Edits to a minibinder against a nucleotidyltransferase domain-containing protein

The binder covers a surface of strands and adjoining helices and loops on a nucleotidyltransferase domain-containing protein from an Actinomycetes bacterium. This surface mixes aromatic and aliphatic side chains with acidic and other polar groups.

Target: MEIAFGPVPLLKAAFEHISGVEAAAIFGSWAHRTLGRPGAPPADIDVLVVGTPDPAQIYDACSRVGATLRRQVNPTILTSHEWNQRTPFLDEVRRGGLLAIAGNLDEDSKE

Starting binder, 88 residues: MPNPSNYDEFNFFLRMLRFLQGPRSDEELYEREFRRRKRAFEEVVREASLDDLELFLRLLKHNVPPSEHAEEIREVLEEAIERKRRRQ

Backbone model:
Amino acid sequence: MEIAFGPVPLLKAAFEHISGVEAAAIFGSWAHRTLGRPGAPPADIDVLVVGTPDPAQIYDACSRVGATLRRQVNPTILTSHEWNQRTPFLDEVRRGGLLAIAGNLDEDSKE
Amino acid sequence: MPNPSNYDEFNFFLRMLRFLQGPRSDEELYEREFRRRKRAFEEVVREASLDDLELFLRLLKHNVPPSEHAEEIREVLEEAIERKRRRQ
């Protein structure tokens, strides 16, 4: 139980009321650092958003969280169909590790 | 150095998205940076797989508002896609 410090709780709260968000996670260098790679904290926080949300709502939410954290929060929005593709880019996103914010990124999109 | 090919592609695409999303406080500086980034992006897309190129095109549409600069990047991707499809 925590007051929402750090990017995961803040993003979880910010996305909670945006329709169309099926799943979301932090990826990239921030996720690598949190998952055990040593080094200084990265300046930017990369966020994967899977679904069909209104991009303006996502950008507004990320801007608010970024202001609180004093770090740029950068969303990348893609559909569930796109996320389930196996491309070198998405394989690298998966290989680098994900910090879950919402939903289940491992879920089969057949539904 | 580690094998940079997939990691470099990953970084260049994300950095291009961030640039196109970002503010334009100085138009002359923005234009100069765009041209430099576009040139680097053109090199990266030559090595990217067809699947990644098609994904990047869709992500550009989802994540970047329409602009002349976004259109130029879209054209780079479409030309690269066409080139790869002809080789099949």

All structures and outcomes are computed, and none has been confirmed by experiment. Each candidate is built on and compared with the template, the best design up to that point. Edited residues belong to the binder, and the residues they contact belong to the target.

Candidate 1 changes Leu59 to His and Asn63 to Gln. Leu59 rests against target Leu78, while Asn63 touches Thr76 and hydrogen-bonds with Tyr59 and the Ile77 backbone. The predicted result is a large loss of affinity. No reliable binding arrangement emerges. A polar ring may suit Leu78 poorly, but the two edits are not separated.

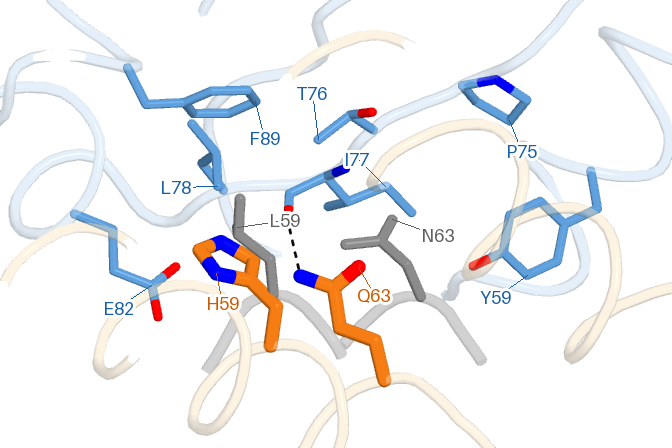
Leu59 to His and Asn63 to Gln near target Tyr59, Thr76, Ile77 and Leu78, with old side chains gray, new ones orange and target residues blue. Dashes in these pictures mark polar contacts in a single prediction; the text follows the consensus of the predictions, so the two can differ.

Candidate 2 changes Asp52 to Val and Asn63 to Val. Asp52 hydrogen-bonds to target Thr87 and the Phe89 backbone and touches Pro88; Asn63 bonds to the Ile77 backbone. In silico, the pair should lower affinity sharply. The binder's placement becomes uncertain, plausibly because valine side chains cannot form hydrogen bonds at either site.

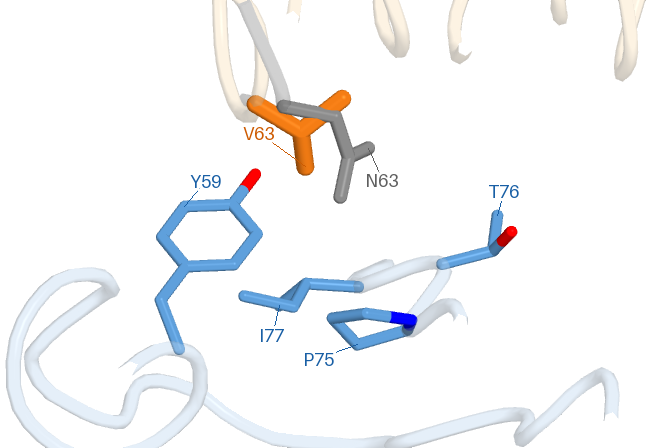
Asn63 to Val, overlaid on the template, near target Tyr59, Pro75, Thr76 and Ile77.

Candidate 3 changes Asp52 to Tyr and His62 to Asn. Asp52 bonds to target Thr87 and Phe89, and His62 to Glu82. Modeling suggests that binding loosens greatly relative to the template. No dependable complex forms. Tyrosine may be too bulky for the aspartate site, and asparagine may fall short of Glu82.

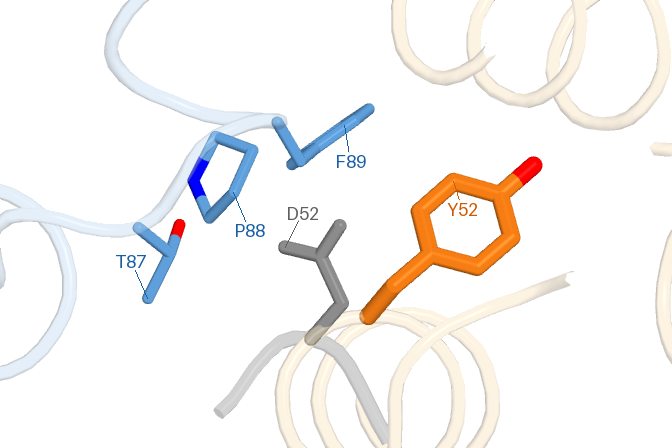
Asp52 to Tyr near target Thr87, Pro88 and Phe89.

Candidate 4 changes Phe10 to Ala, His62 to Arg and Asn63 to Gln. Phe10 lies against target Phe27, Phe89, Glu92 and Val93, His62 bonds to Glu82, and Asn63 meets Tyr59, Thr76 and Ile77. The combination is expected to improve binding and becomes the template. Ala10 retains only Phe89. Arg62 forms a salt bridge with Glu82 and bonds to the Ile77 backbone, while Gln63 bonds to Tyr59 and the backbone of both Pro75 and Ile77. The longer polar side chains probably reach the strand's backbone more fully, although no single edit can be credited. Gln63 also appears in candidate 1, which casts suspicion there on His59.

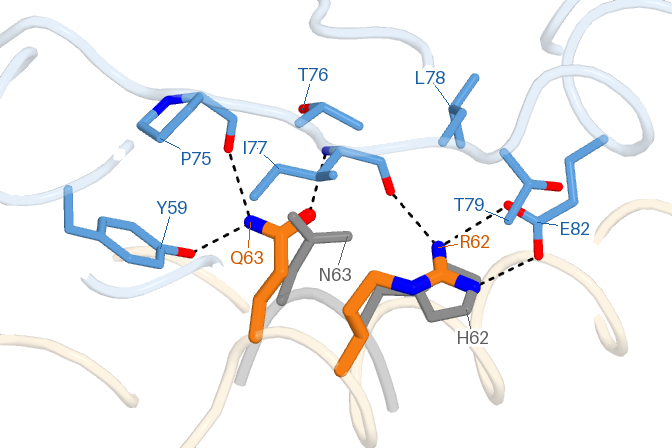
Asn63 to Gln and His62 to Arg near target Tyr59, Pro75, Ile77 and Glu82.

Candidate 5 changes Ser49 to Tyr and Arg62 to Tyr. Ser49, in a loop, touches target Pro88, and Arg62 engages Ile77 and Glu82. The prediction is that binding falls steeply. Tyr49 still meets Pro88, but Tyr62 has no lasting partner, so loss of the salt bridge and backbone bond is the likelier cause.

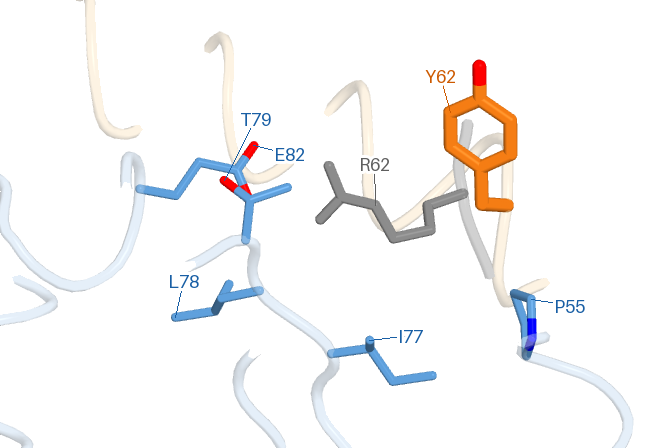
Arg62 to Tyr near target Ile77, Leu78 and Glu82.

Candidate 6 changes Leu59 to Tyr, in the third helix, where leucine sits against target Thr76 and Leu78. Here the edit lowers predicted binding substantially. Tyr59 of the binder keeps both partners and adds Ile77, and binder Arg58 gains a bond to target Gln85. However, binder Leu55, Arg62 and Gln63 each lose a packing contact, suggesting that the larger ring displaces its neighbors.

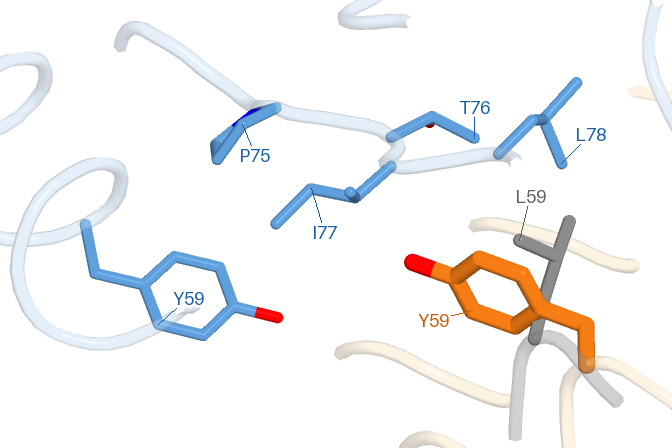
Leu59 to Tyr near target Thr76, Ile77 and Leu78.

Candidate 7 changes Asp51 to Asn and Leu59 to Gln. Asp51 touches target Thr87, and Leu59 covers Thr76 and Leu78. The variant shows a large drop in predicted affinity. Asn51 keeps its contact, while Gln59 stays on Leu78, leaves Thr76 and bonds to the Ile77 backbone. That bond may not repay burying an amide, or the charge removed at position 51 may matter.

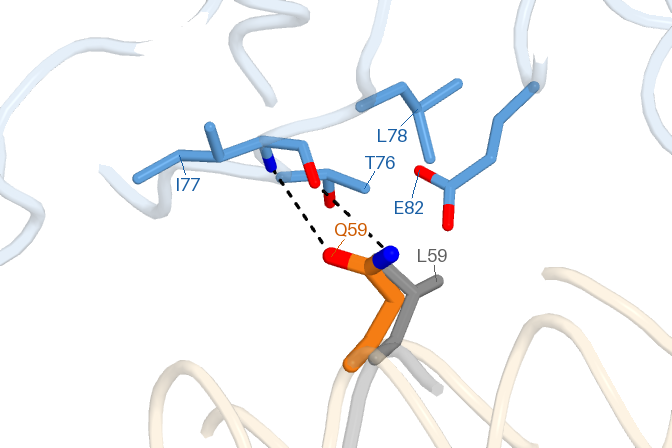
Leu59 to Gln near target Thr76, Ile77 and Leu78.

Candidate 8 changes Gln21 to Asp, Phe56 to Val and Arg62 to Leu. Gln21 bonds to target Tyr59, Phe56 touches Phe89, and Arg62 engages Ile77 and Glu82. In silico, these edits should reduce affinity greatly. No trustworthy arrangement results. Leucine cannot supply arginine's polar interactions, though the other two edits may also contribute.

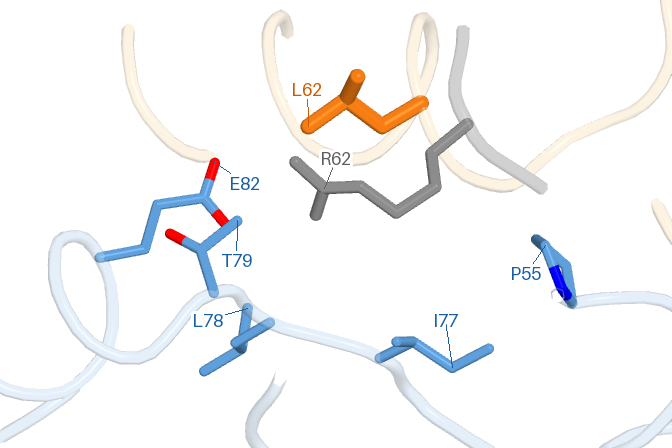
Arg62 to Leu near target Ile77, Leu78 and Glu82.

Candidate 9 changes Asp52 to Asn, Leu55 to Ile and Gln63 to Asp. Asp52 bonds to target Thr87 and Phe89, Leu55 lies against Glu82, Phe89 and Leu90, and Gln63 bonds to Tyr59, Pro75 and Ile77. The model points to much looser binding. The complex is poorly defined. One possible cause is that aspartate at position 63 cannot donate hydrogen bonds to backbone carbonyls.

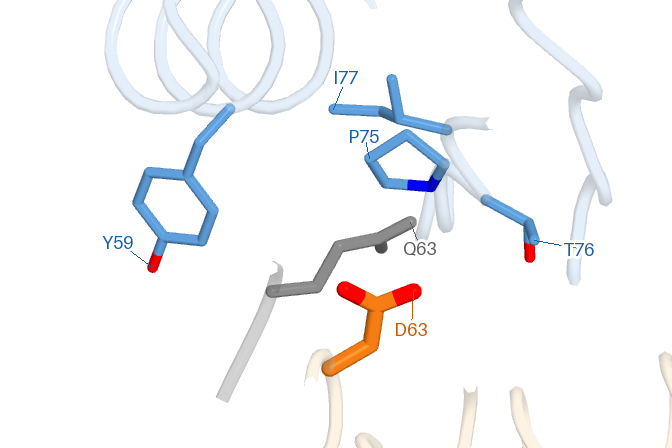
Gln63 to Asp near target Tyr59, Pro75, Thr76 and Ile77.

Candidate 10 changes Tyr7 to Arg, in the first helix. Tyr7 touches target Gly28 and Glu92 and bonds to the Ser29 backbone. This edit is expected to strengthen binding and is carried forward. Arg7 gives up Gly28 and Ser29 but forms a salt bridge with Glu92. As the only edit, it accounts for the gain, probably through that charge pairing.

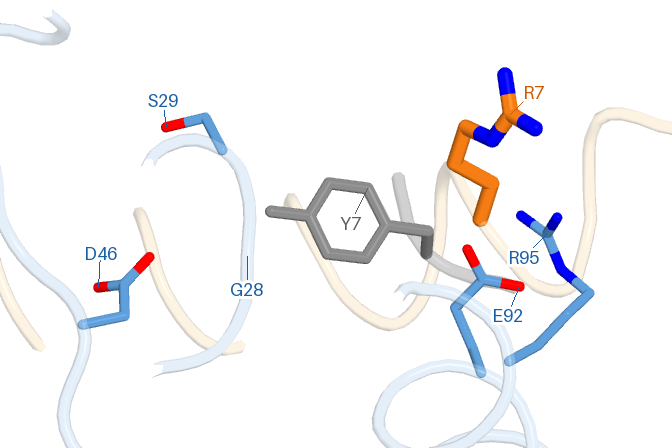
Tyr7 to Arg near target Gly28, Ser29 and Glu92.

Candidate 11 changes Gln21 to Asn and Phe56 to Trp. Gln21 bonds to target Tyr59, while Phe56 has no persistent contact in the current template. The forecast is that binding goes up, and both edits join the template. Asn21 keeps the hydrogen bond and also lies against Tyr59, and Trp56 reaches Phe89. Elsewhere, binder Asn6 picks up Glu92 and Arg18 picks up Gln72. A closer fit to either aromatic residue could explain the gain.

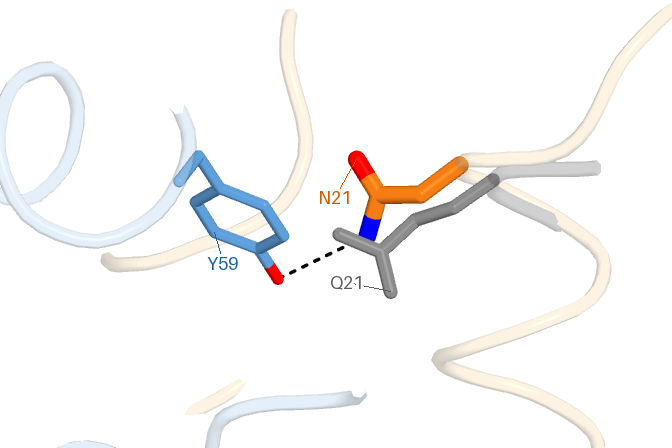
Gln21 to Asn near target Tyr59.

Candidate 12 changes Arg18 to Val and Gln63 to Arg. Arg18 now forms a salt bridge with target Asp44 and touches Gln72 and Asn74; Gln63 bonds to Tyr59 and the strand backbone. Here the edits lower computed affinity sharply. The binder has no settled position. Valine removes a charge pair, and arginine may be too long for the glutamine site.

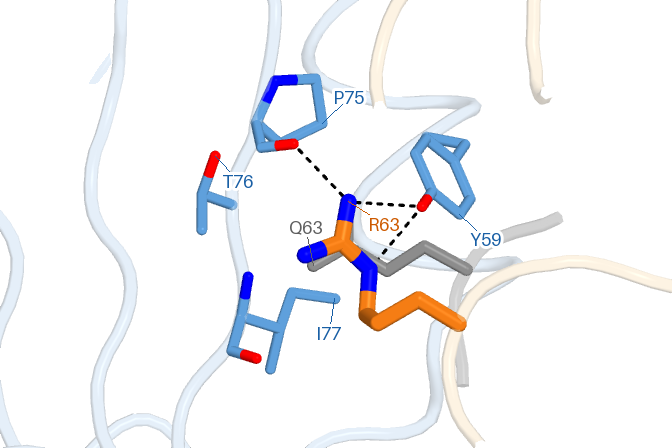
Gln63 to Arg near target Tyr59, Pro75, Thr76 and Ile77.

Candidate 13 changes Asn6 to Val and Leu59 to Asp. Asn6 touches target Pro88 and Glu92, and Leu59 covers Thr76 and Leu78. A large loss of affinity is predicted. No reliable complex is obtained. Burying a carboxylate against Leu78 is probably costly, although Val6 is not tested alone.

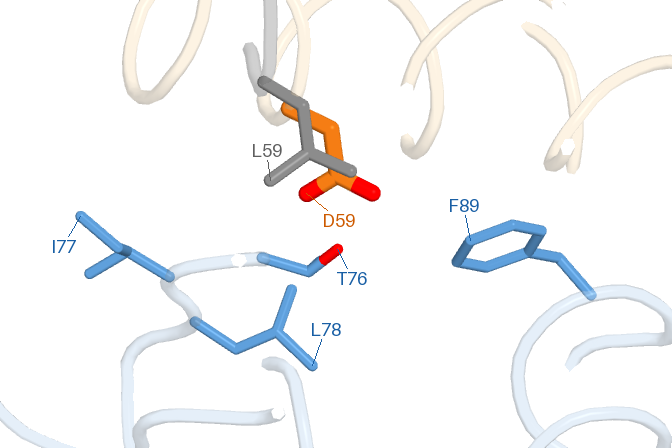
Leu59 to Asp, overlaid on the template, near target Thr76, Ile77, Leu78 and Phe89.

Candidate 14 changes Leu17 to His and Asp51 to Asn. Leu17 only grazes target Pro75, and Asp51 touches Thr87. In silico, affinity should fall considerably. His17 brushes Tyr59, Pro75 and Thr76, Asn51 keeps Thr87, and binder Arg18 loses Gln72. These small shifts do not explain so large an effect. Asn51 is shared with candidate 7 but never isolated.

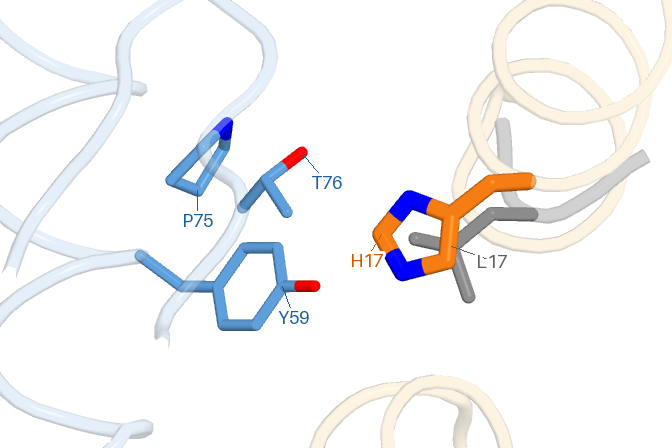
Leu17 to His near target Tyr59, Pro75 and Thr76.

Candidate 15 changes Asn6 to Lys, Arg7 to Lys and Asn21 to Trp. Asn6 touches target Pro88 and Glu92, Arg7 pairs with Glu92, and Asn21 bonds to Tyr59. The modeled complex suggests far looser binding. Lys6 keeps only Pro88, Lys7 scarcely reaches Glu92, and Trp21 meets Tyr59 without a hydrogen bond. Positive charge alone appears insufficient to engage Glu92, though the lost bond to Tyr59 may also count.

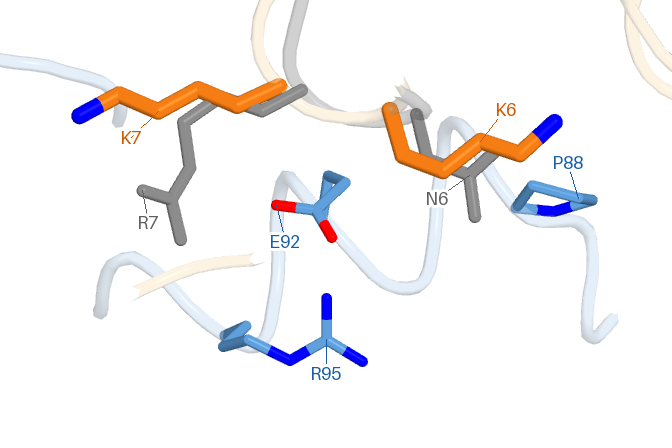
Asn6 to Lys and Arg7 to Lys near target Pro88, Glu92 and Arg95.

Candidate 16 changes Arg58 to Tyr, at a position that forms a salt bridge with target Glu82. The edit is expected to weaken binding severely. It alone leaves the binder's placement uncertain, suggesting that Glu82 needs this positive partner even with Arg62 present.

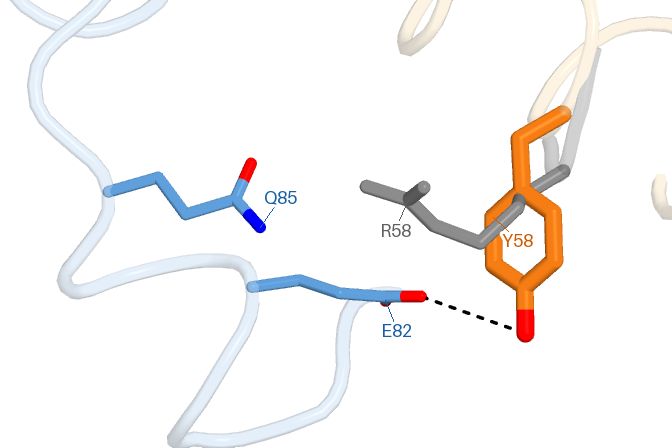
Arg58 to Tyr near target Glu82 and Gln85.

Candidate 17 changes Arg7 to Met and Leu59 to His. Arg7 pairs with target Glu92, and Leu59 covers Thr76 and Leu78. The computed call is that binding is far down. No dependable arrangement appears. Methionine cannot form the salt bridge, and histidine again puts a polar ring against Leu78; either could be responsible.

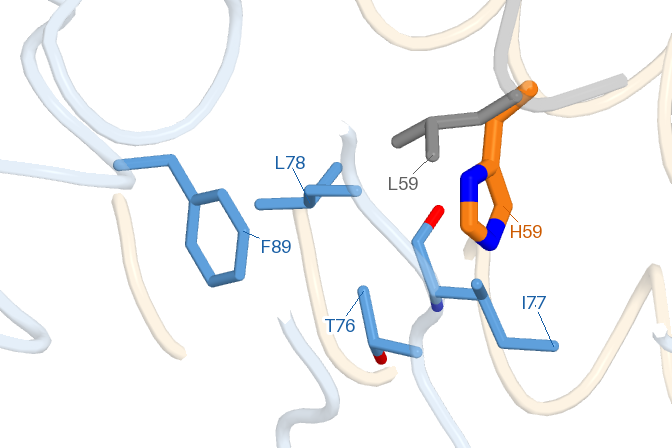
Leu59 to His near target Thr76, Ile77, Leu78 and Phe89.

The best design is candidate 11, which carries Arg7, Ala10, Asn21, Trp56, Arg62 and Gln63. Its interface is modeled with confidence, and its predicted binding is far better than that of the starting binder.

Final binder: MPNPSNRDEANFFLRMLRFLNGPRSDEELYEREFRRRKRAFEEVVREASLDDLELWLRLLKRQVPPSEHAEEIREVLEEAIERKRRRQ

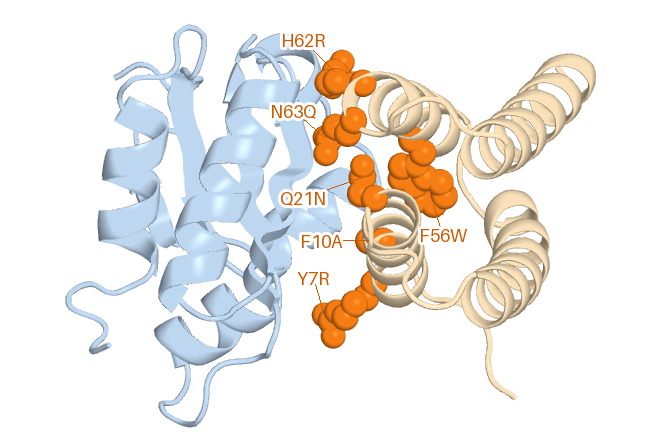
The final complex, with the target pale blue, the binder pale orange and side chains that differ from the start as orange spheres.

The predictions favor a nonpolar core bordered by arginines and short-range hydrogen bonds. Binder Leu14, Leu55 and Trp56 gather around target Phe89, where alanine suffices at position 10, and Leu59 covers Thr76 and Leu78. Arginines face the target's acids: Arg7 at Glu92, Arg18 at Asp44, and Arg58 and Arg62 at Glu82. Hydrogen bonds come from Asp52 to Thr87 and the Phe89 backbone, Asn21 to Tyr59, and Gln63 to Tyr59 and the Pro75 and Ile77 backbone.

The predictions disfavor bulky or polar replacements for Leu59, loss of any of these arginines, replacement of Asp51 or Asp52, and charged or nonpolar residues at position 63. Single edits support the preferences at positions 7, 58 and 59, while the rest are inferred from combined edits and modeled contacts.